Engineer: The target is 8-oxo-dGTP diphosphatase from Paenibacillus: MLHLRKIHVALVWITDDAGNVLLVKNVKGDRTYWDLPGGAVEEGETFEQAAVREAREETGLHVVLTGLSSLREKIFSETGSHAVIVTFFAQITHGEMSCQGDPDQDIAELRWADMDTARRLMPALFEELRLSSAGDNYAYHGTV

The starting minibinder is: DSLPDRNQARADAADLLELLDQTYGRVDGSTDDGAFVKRYIDAQIARTRAIAGDPRLNARQKIAALGRLMRKVMYFFVVIFTPIDYRRRQANQ

Modelled complex:
């Protein structure tokens, strides 16, 4: 029986009144890429707690979660990893946009994006979401 | 520092190094994206060893720091770096 390292991930769709989504620019070494705010669920946290904490840390904004966007599951049998990724819809309650609160200083920029822009900046995420059927919030993307 | 805690810290570091080594061997370094991922892995190996050998940290602090690093590394491999992202990584605007 395969023994897998487990990770739980929480991501957030934070939207404004115009329907734009807030994106964060991650810095990893000499590369950057755009993603949703989020991160790993830490010891003692629920998915909801992690989502709210990551939004505050990475964007400076306090949010309320308004629903489930998706649940994705990935198994990477070759490296022995099992991921559960929960993405929430969220609305801003208060705060001022800043990436300075990120404890790892991995976020270089924040950006409001319409959906066409978000799709261009995050093509892998939108491909994973496209593979879901209408009305289906669950997707399995693992390989053996 | 108790002996079980020191043993757990060593085991946690070894587990993270094993994940990084296994992933390194599966990445095609001949592509720009693969070369980048290999550099990222090398940096995380160095961070793992730095935490494990840090005399300013007690064993419980090492356990906590290695756990956080494991989760950040797995987050990168799961959310940011995927096989589909290799072919679709876009230039920054």
């Amino acid at each position: 029986m395969l023994h897998l390292r487990k990770i739980h991930v929480a991501l957030v769709w934070i939207t404004d009144d115009a329907g734009n989504v807030l994106l964060v620019k991650n810095v990893k070494g000499d590369r950057t890429y755009w993603d949703l705010p989020g991160g790993a669920v830490e010891e003692g946290e629920t998915f909801e707690q992690a989502a709210v904490r990551e939004a505050r840390e990475e964007t400076g904004l306090h949010v309320v979660l308004t629903g489930l966007s998706s649940l994705r599951e990935k198994i990477f049998s070759e490296t022995g990893s099992h991921a559960v990724i929960v993405t929430f819809f969220a609305q801003i309650t208060h705060g001022e946009m800043s990436c300075q609160g990120d404890p790892d200083q991995d976020i270089a920029e924040l950006r409001w994006a319409d959906m066409d822009t978000a799709r261009r900046l995050m093509p892998a995420l939108f491909e994973e979401l496209r593979l879901s059927s209408a009305g289906d919030n669950y997707a399995y993307h693992g390989t053996v | 520092d108790s002996l079980p805690d020191r043993n757990q810290a060593r085991a946690d570091a070894a587990d993270l190094l094993e994940l990084l080594d296994q992933t390194y061997g599966r990445v095609d370094g001949s592509t720009d994206d693969g070369a980048f991922v290999k550099r990222y892995i090398d940096a995380q190996i160095a961070r793992t060893r730095a935490i494990a050998g840090d005399p300013r940290l007690n064993a419980r602090q090492k356990i906590a720091a290695l756990g956080r690093l494991m989760r950040k590394v797995m987050y990168f491999f799961v959310v940011i770096f995927t096989p589909i992202d290799y072919r679709r990584r876009q230039a920054n605007q």

Analyst: Every structure and outcome here comes from prediction rather than measurement.

Engineer: How does the binder swap Q22→E affect the bound state?

Analyst: It is predicted to be essentially unaltered. Neutral or acidic, this helix 1 residue only grazes target R5 and T79. The starting design remains our reference, the best so far.

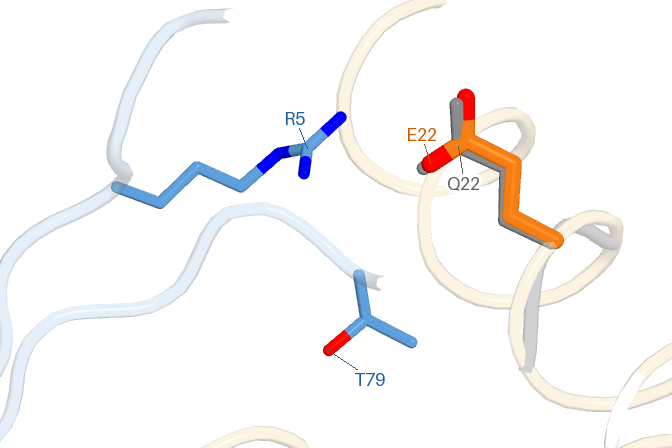
Q22→E near target R5 and T79, with the old side chain gray, the new one orange and target residues blue. These views use one predicted model apiece and draw its polar contacts as dashes; only those that persist from model to model count as bonds in the text.

Engineer: Is F36→Y + I84→Q + R88→E harmful or helpful to the complex?

Analyst: Neither, by prediction, so the reference stays. In helix 2, tyrosine preserves the ring's packing against target K28, R31 and Y33, adding a hydrogen bond to that lysine's backbone. Binder Q84 and E88 make no lasting contact.

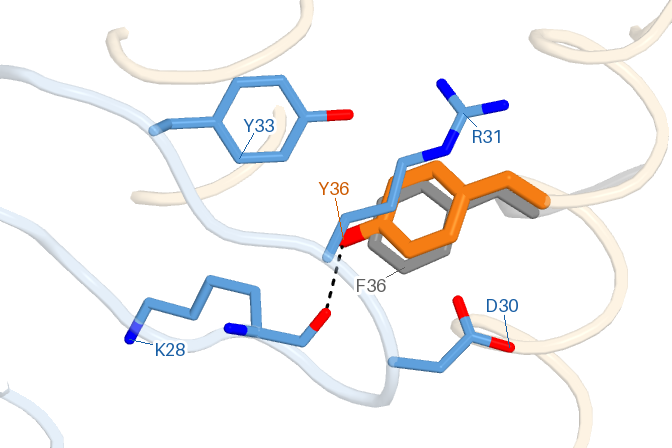
F36→Y with target K28, R31 and Y33.

Engineer: Predict the consequence of L19→F + R47→E + Y75→H for target engagement.

Analyst: Probably stronger engagement, and this becomes the reference. The binder shifts, and its larger F19 reaches target T79 as well as R5. In helix 3, H75 keeps target V9 and G39 but releases L11 and G38. Binder position 47 has no steady contact either way. No single swap can take the credit.

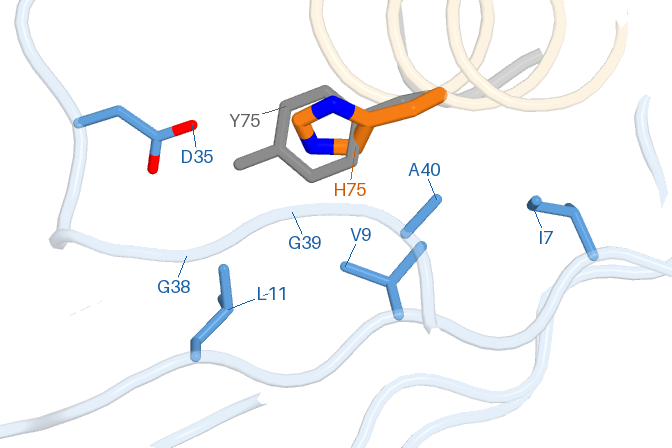
Y75→H with target V9, L11, G38 and G39.

Engineer: How would you characterise the impact of R71→F on the bound state?

Analyst: It is greatly destabilised in the prediction. This helix 3 arginine lies against target I7 and forms a salt bridge with E42. Phenylalanine cannot pair with that acid, which may be why the variant has no reliable placement.

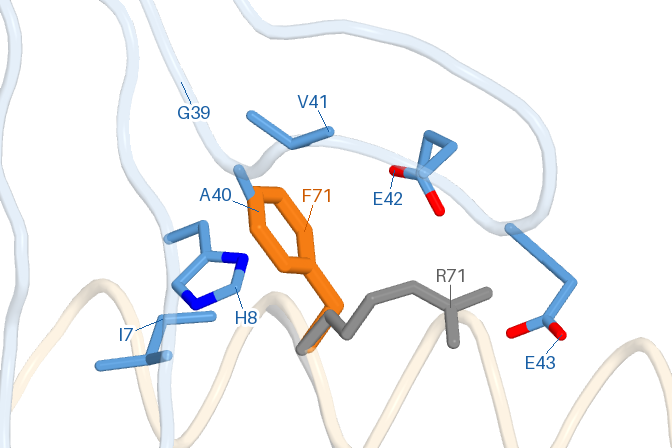
R71→F, overlaid on the reference pose, near target I7 and E42.

Engineer: Does F77→M + V78→L + R89→E help or harm the complex?

Analyst: It is predicted to do severe harm. The binder moves, with M77 losing target T79 and E89 losing the salt bridge to target E127, which it might repel. Binder L78 still meets target F76 and I85 and adds A83. The three effects cannot be separated.

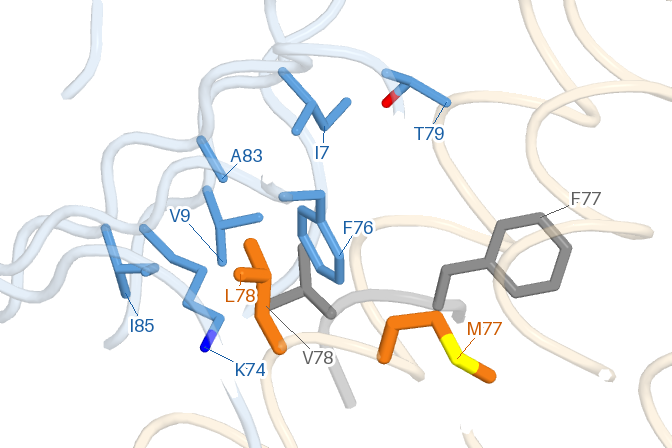
V78→L and F77→M with target F76, T79, A83 and I85.

Engineer: What would F36→I do to engagement?

Analyst: Probably weaken it greatly. Phenylalanine spans target K28, D30 and R31, whereas isoleucine reaches only R31 and the pose changes. Since tyrosine is tolerated, a flat ring seems to suit this surface better than a branched hydrocarbon.

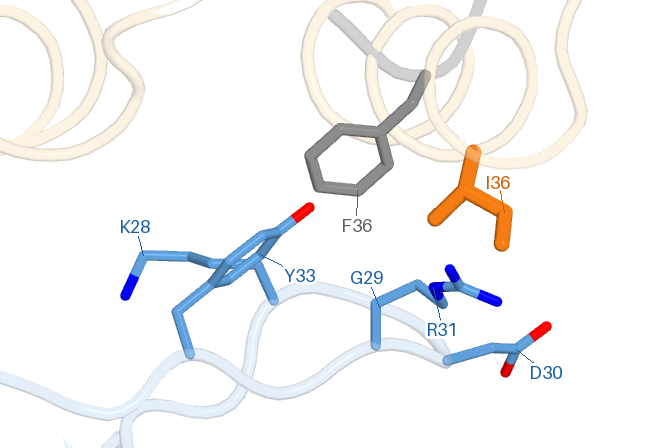
F36→I with target K28, D30 and R31.

Engineer: How does the bound state respond to R39→M?

Analyst: It is predicted to be strongly destabilised, with no dependable pose. Methionine is long but uncharged, so the likely cost is the salt bridge from helix 2 to target D30.

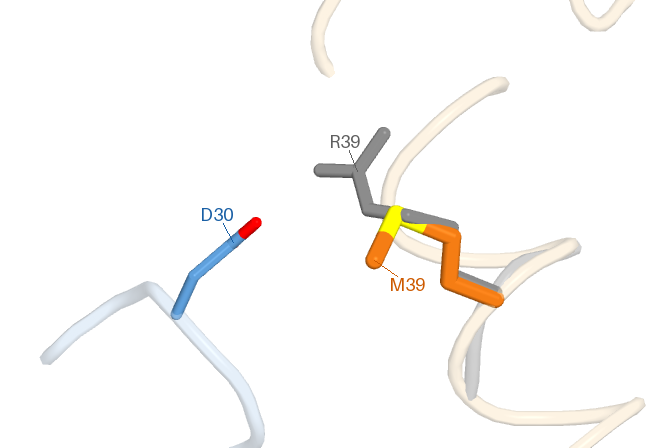
R39→M, overlaid on the reference pose, beside target D30.

Engineer: Is D15→N + D32→E + R87→L harmful or helpful?

Analyst: Very harmful, as modelled. Binder N15 loses the salt bridge to target R5, while binder E32 keeps its backbone hydrogen bond to target R31. Leucine removes a positive charge near that same R31, but any relief appears outweighed. The bridge from binder R89 to target E127 also disappears.

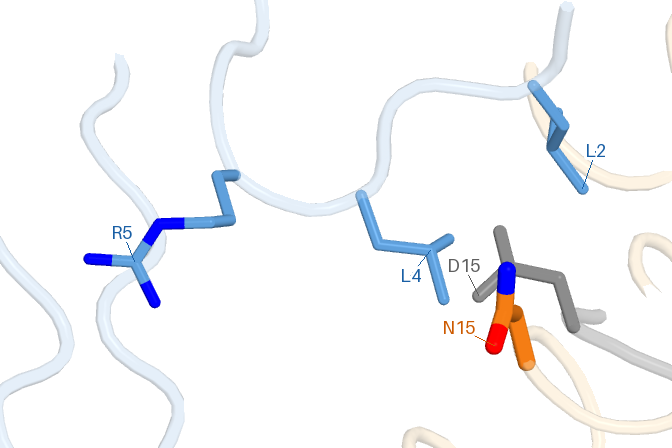
D15→N with target L2, L4 and R5.

Engineer: Predict how D33→W + R68→K + Y86→R affects engagement.

Analyst: Probably far weaker engagement, with no trustworthy pose. In the reference, binder D33 pairs with target R31, and binder Y86 rests on target P123, A124 and E127. Losing either could matter, while binder R68 only brushes target E42.

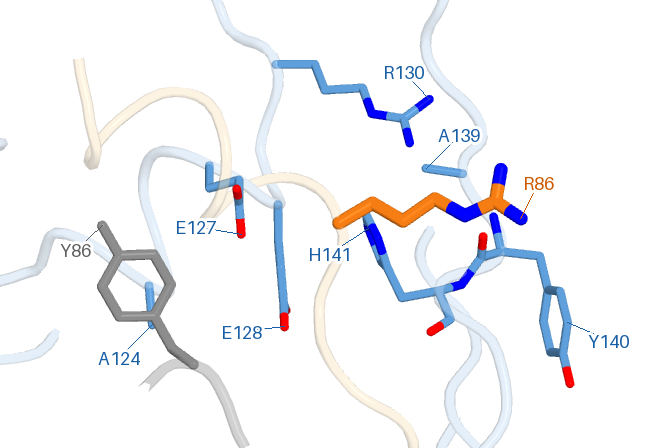
Y86→R, overlaid on the reference pose, near target A124 and E127.

Engineer: What is the impact of F81→H on the bound state?

Analyst: A large predicted destabilisation. This helix 3 phenylalanine covers target F76, E78 and T79. Histidine keeps the first but trades the others for target V144, and salt bridges to target R5 and E127 vanish. A smaller, more polar ring may cover this loop poorly.

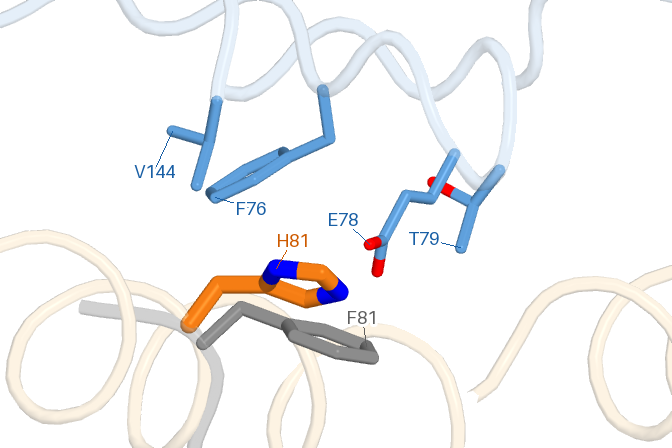
F81→H with target F76, E78, T79 and V144.

Engineer: Is V27→Y helpful or harmful to the complex?

Analyst: Very harmful in the prediction. Both side chains meet target E78 from a binder loop. Binder R26 gains hydrogen bonds to the target backbone, while binder D15 loses target R5 and binder T23 loses target T79. These mixed changes don't explain so large a drop.

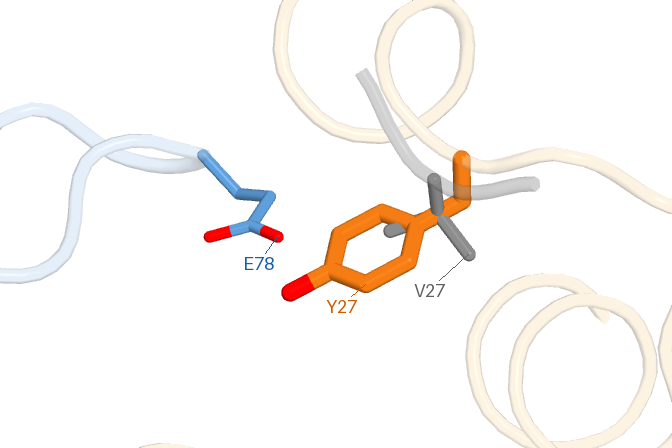
V27→Y beside target E78.

Engineer: What do you expect from P83→M for engagement?

Analyst: Probably stronger engagement, and this is the new reference. Proline only skims target A124, whereas methionine settles against target Y33. Binder F76 also reaches that tyrosine, and binder K72 gains a salt bridge to target D106. The longer side chain plausibly improves packing, and removing proline may steady helix 3.

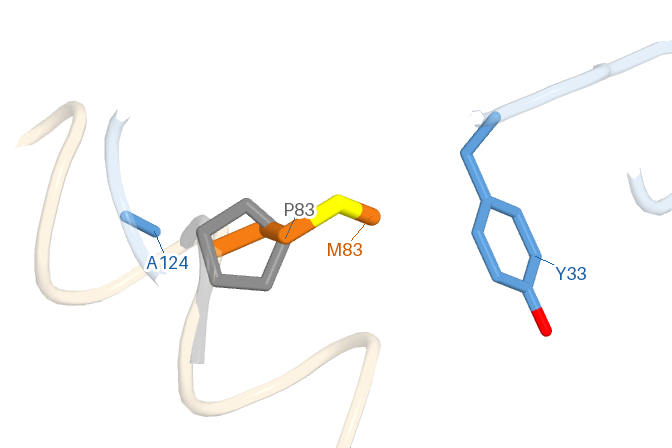
P83→M with target Y33 and A124.

Engineer: How does D15→E + R26→I + F77→H affect the bound state?

Analyst: It is predicted to be destabilised. Glutamate keeps the charge yet loses the bridge to target R5. Isoleucine meets target E78 and T79 but gives up the hydrogen bond to the backbone of target S77. Histidine adds one to target T79, apparently without compensating.

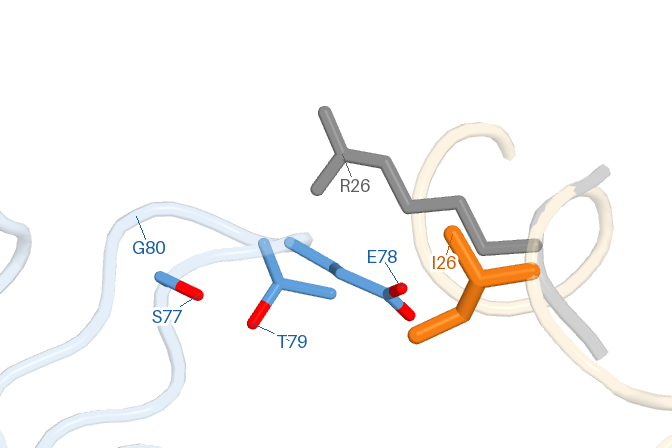
R26→I with target S77, E78 and T79.

Engineer: Does F36→D + R71→M + F76→G harm or help?

Analyst: It harms the modelled complex. Aspartate pairs with target R31 but sits near the like-charged D30. Methionine exchanges target I7 and the bridges to E42 and E43 for contact with A40. Glycine gives up nearly all packing on target K28 and Y33. Any of these could contribute.

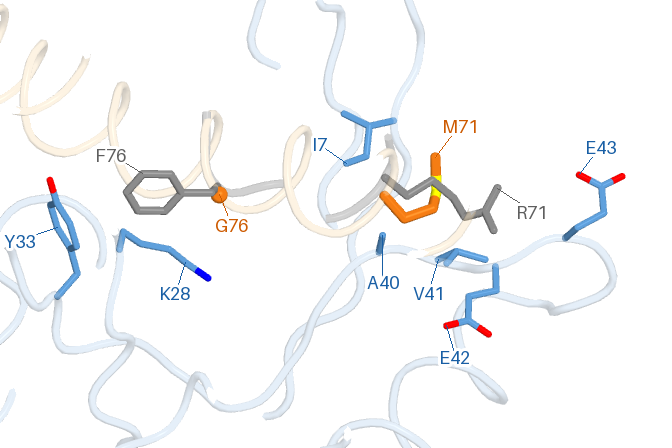
R71→M and F76→G with target K28, Y33, A40, E42 and E43.

Engineer: Predict the consequence of K72→F for engagement.

Analyst: Probably much weaker engagement, and the binder cannot be placed with confidence. Lysine lies against target D104 and pairs with D106, so an uncharged ring is likely a poor match for that acidic loop.

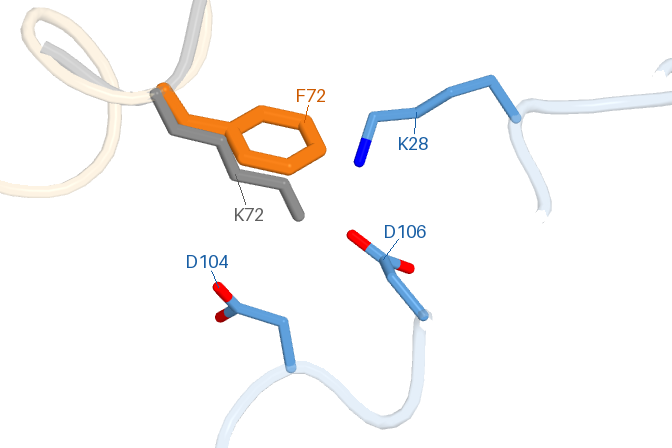
K72→F, overlaid on the reference pose, near target D104 and D106.

Engineer: How would you characterise the bound state after H75→F?

Analyst: About unaltered in the prediction, so histidine stays. Phenylalanine retains target V9 and G39 and adds L11 and G38, showing that extra contact need not improve a design.

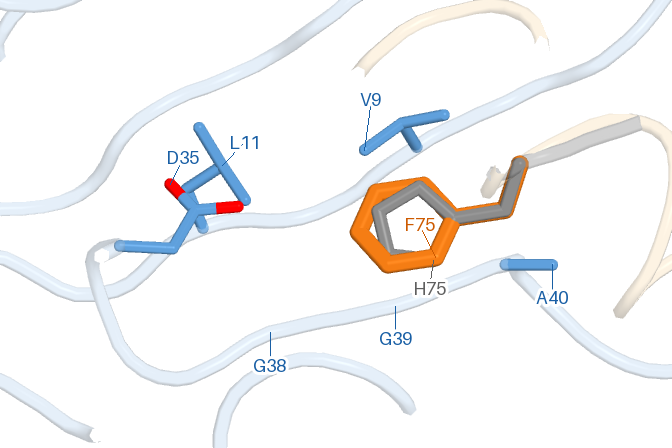
H75→F with target V9, L11, G38 and G39.

Engineer: Is F19→L + H75→F + R88→K harmful or helpful?

Analyst: Roughly neutral, as computed, and the reference holds. Leucine still reaches target R5 and T79, suggesting that a ring is optional there. Binder F75 repeats the previous round's contacts. Lysine loses the bridge to target E78, while binder E18 gains one to target R5.

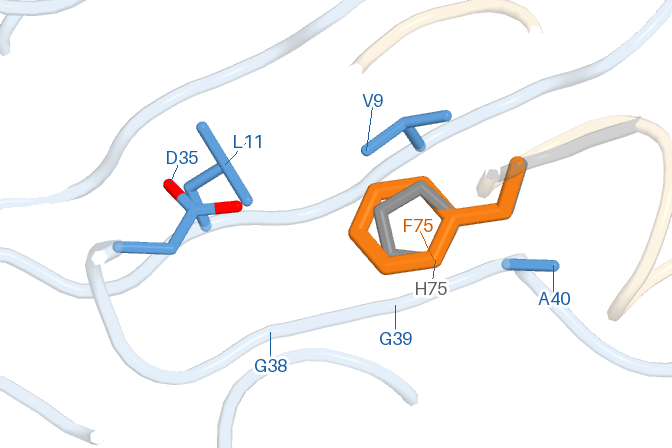
H75→F among target V9, L11, G38 and G39.

Engineer: What would D15→P + K72→R + F77→W do to engagement?

Analyst: Probably weaken it sharply, and no credible pose emerges. The original residues contact target R5, the D104 and D106 pair, and T79, respectively. Proline removes a charge and may distort helix 1, while the other swaps add bulk, but the cause is unresolved.

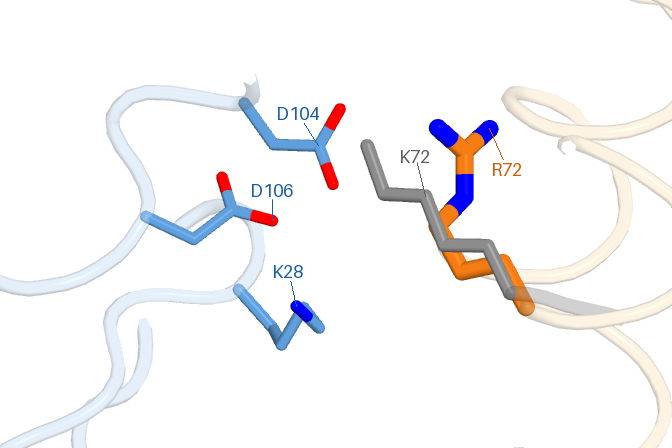
K72→R, overlaid on the reference pose, near target D104 and D106.

Engineer: Which design is best overall?

Analyst: The one carrying L19→F + R47→E + Y75→H + P83→M, predicted to be far better than the start, with a confidently modelled interface: DSLPDRNQARADAADLLEFLDQTYGRVDGSTDDGAFVKRYIDAQIAETRAIAGDPRLNARQKIAALGRLMRKVMHFFVVIFTMIDYRRRQANQ

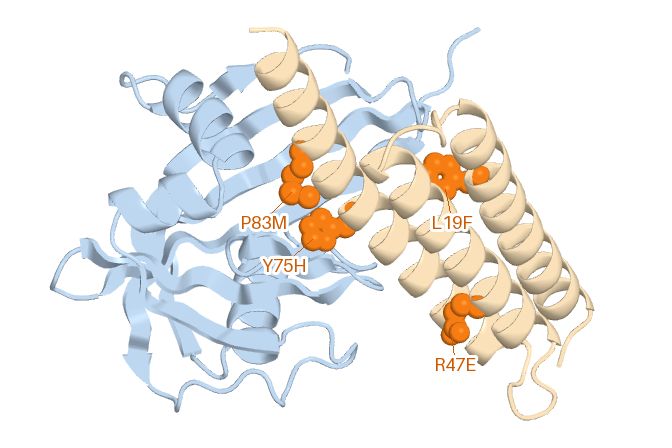
The final complex, with the target pale blue, the binder pale orange and side chains that differ from the start as orange spheres.

Engineer: What does this target want from a binder?

Analyst: The predictions favor close packing supported by matched charges. Single swaps argue for positive binder residues facing the target's acids: R39 at D30, R71 at E42 and E43, and K72 at D104 and D106. They also favor an aromatic ring at binder position 36 against target K28 and R31, phenylalanine at binder 81 against target F76 and its adjoining loop, and methionine at binder 83 against target Y33.

Combined swaps suggest, less firmly, keeping the binder's acidic D15 and D33, basic R26 and R89, and aromatic F76, F77 and Y86. Binder position 19 appears to accept leucine or phenylalanine, and 75 histidine or phenylalanine. The predictions disfavor replacing the paired positive charges at binder 39, 71 and 72 with hydrophobic side chains, or placing isoleucine at 36, histidine at 81 or tyrosine at 27.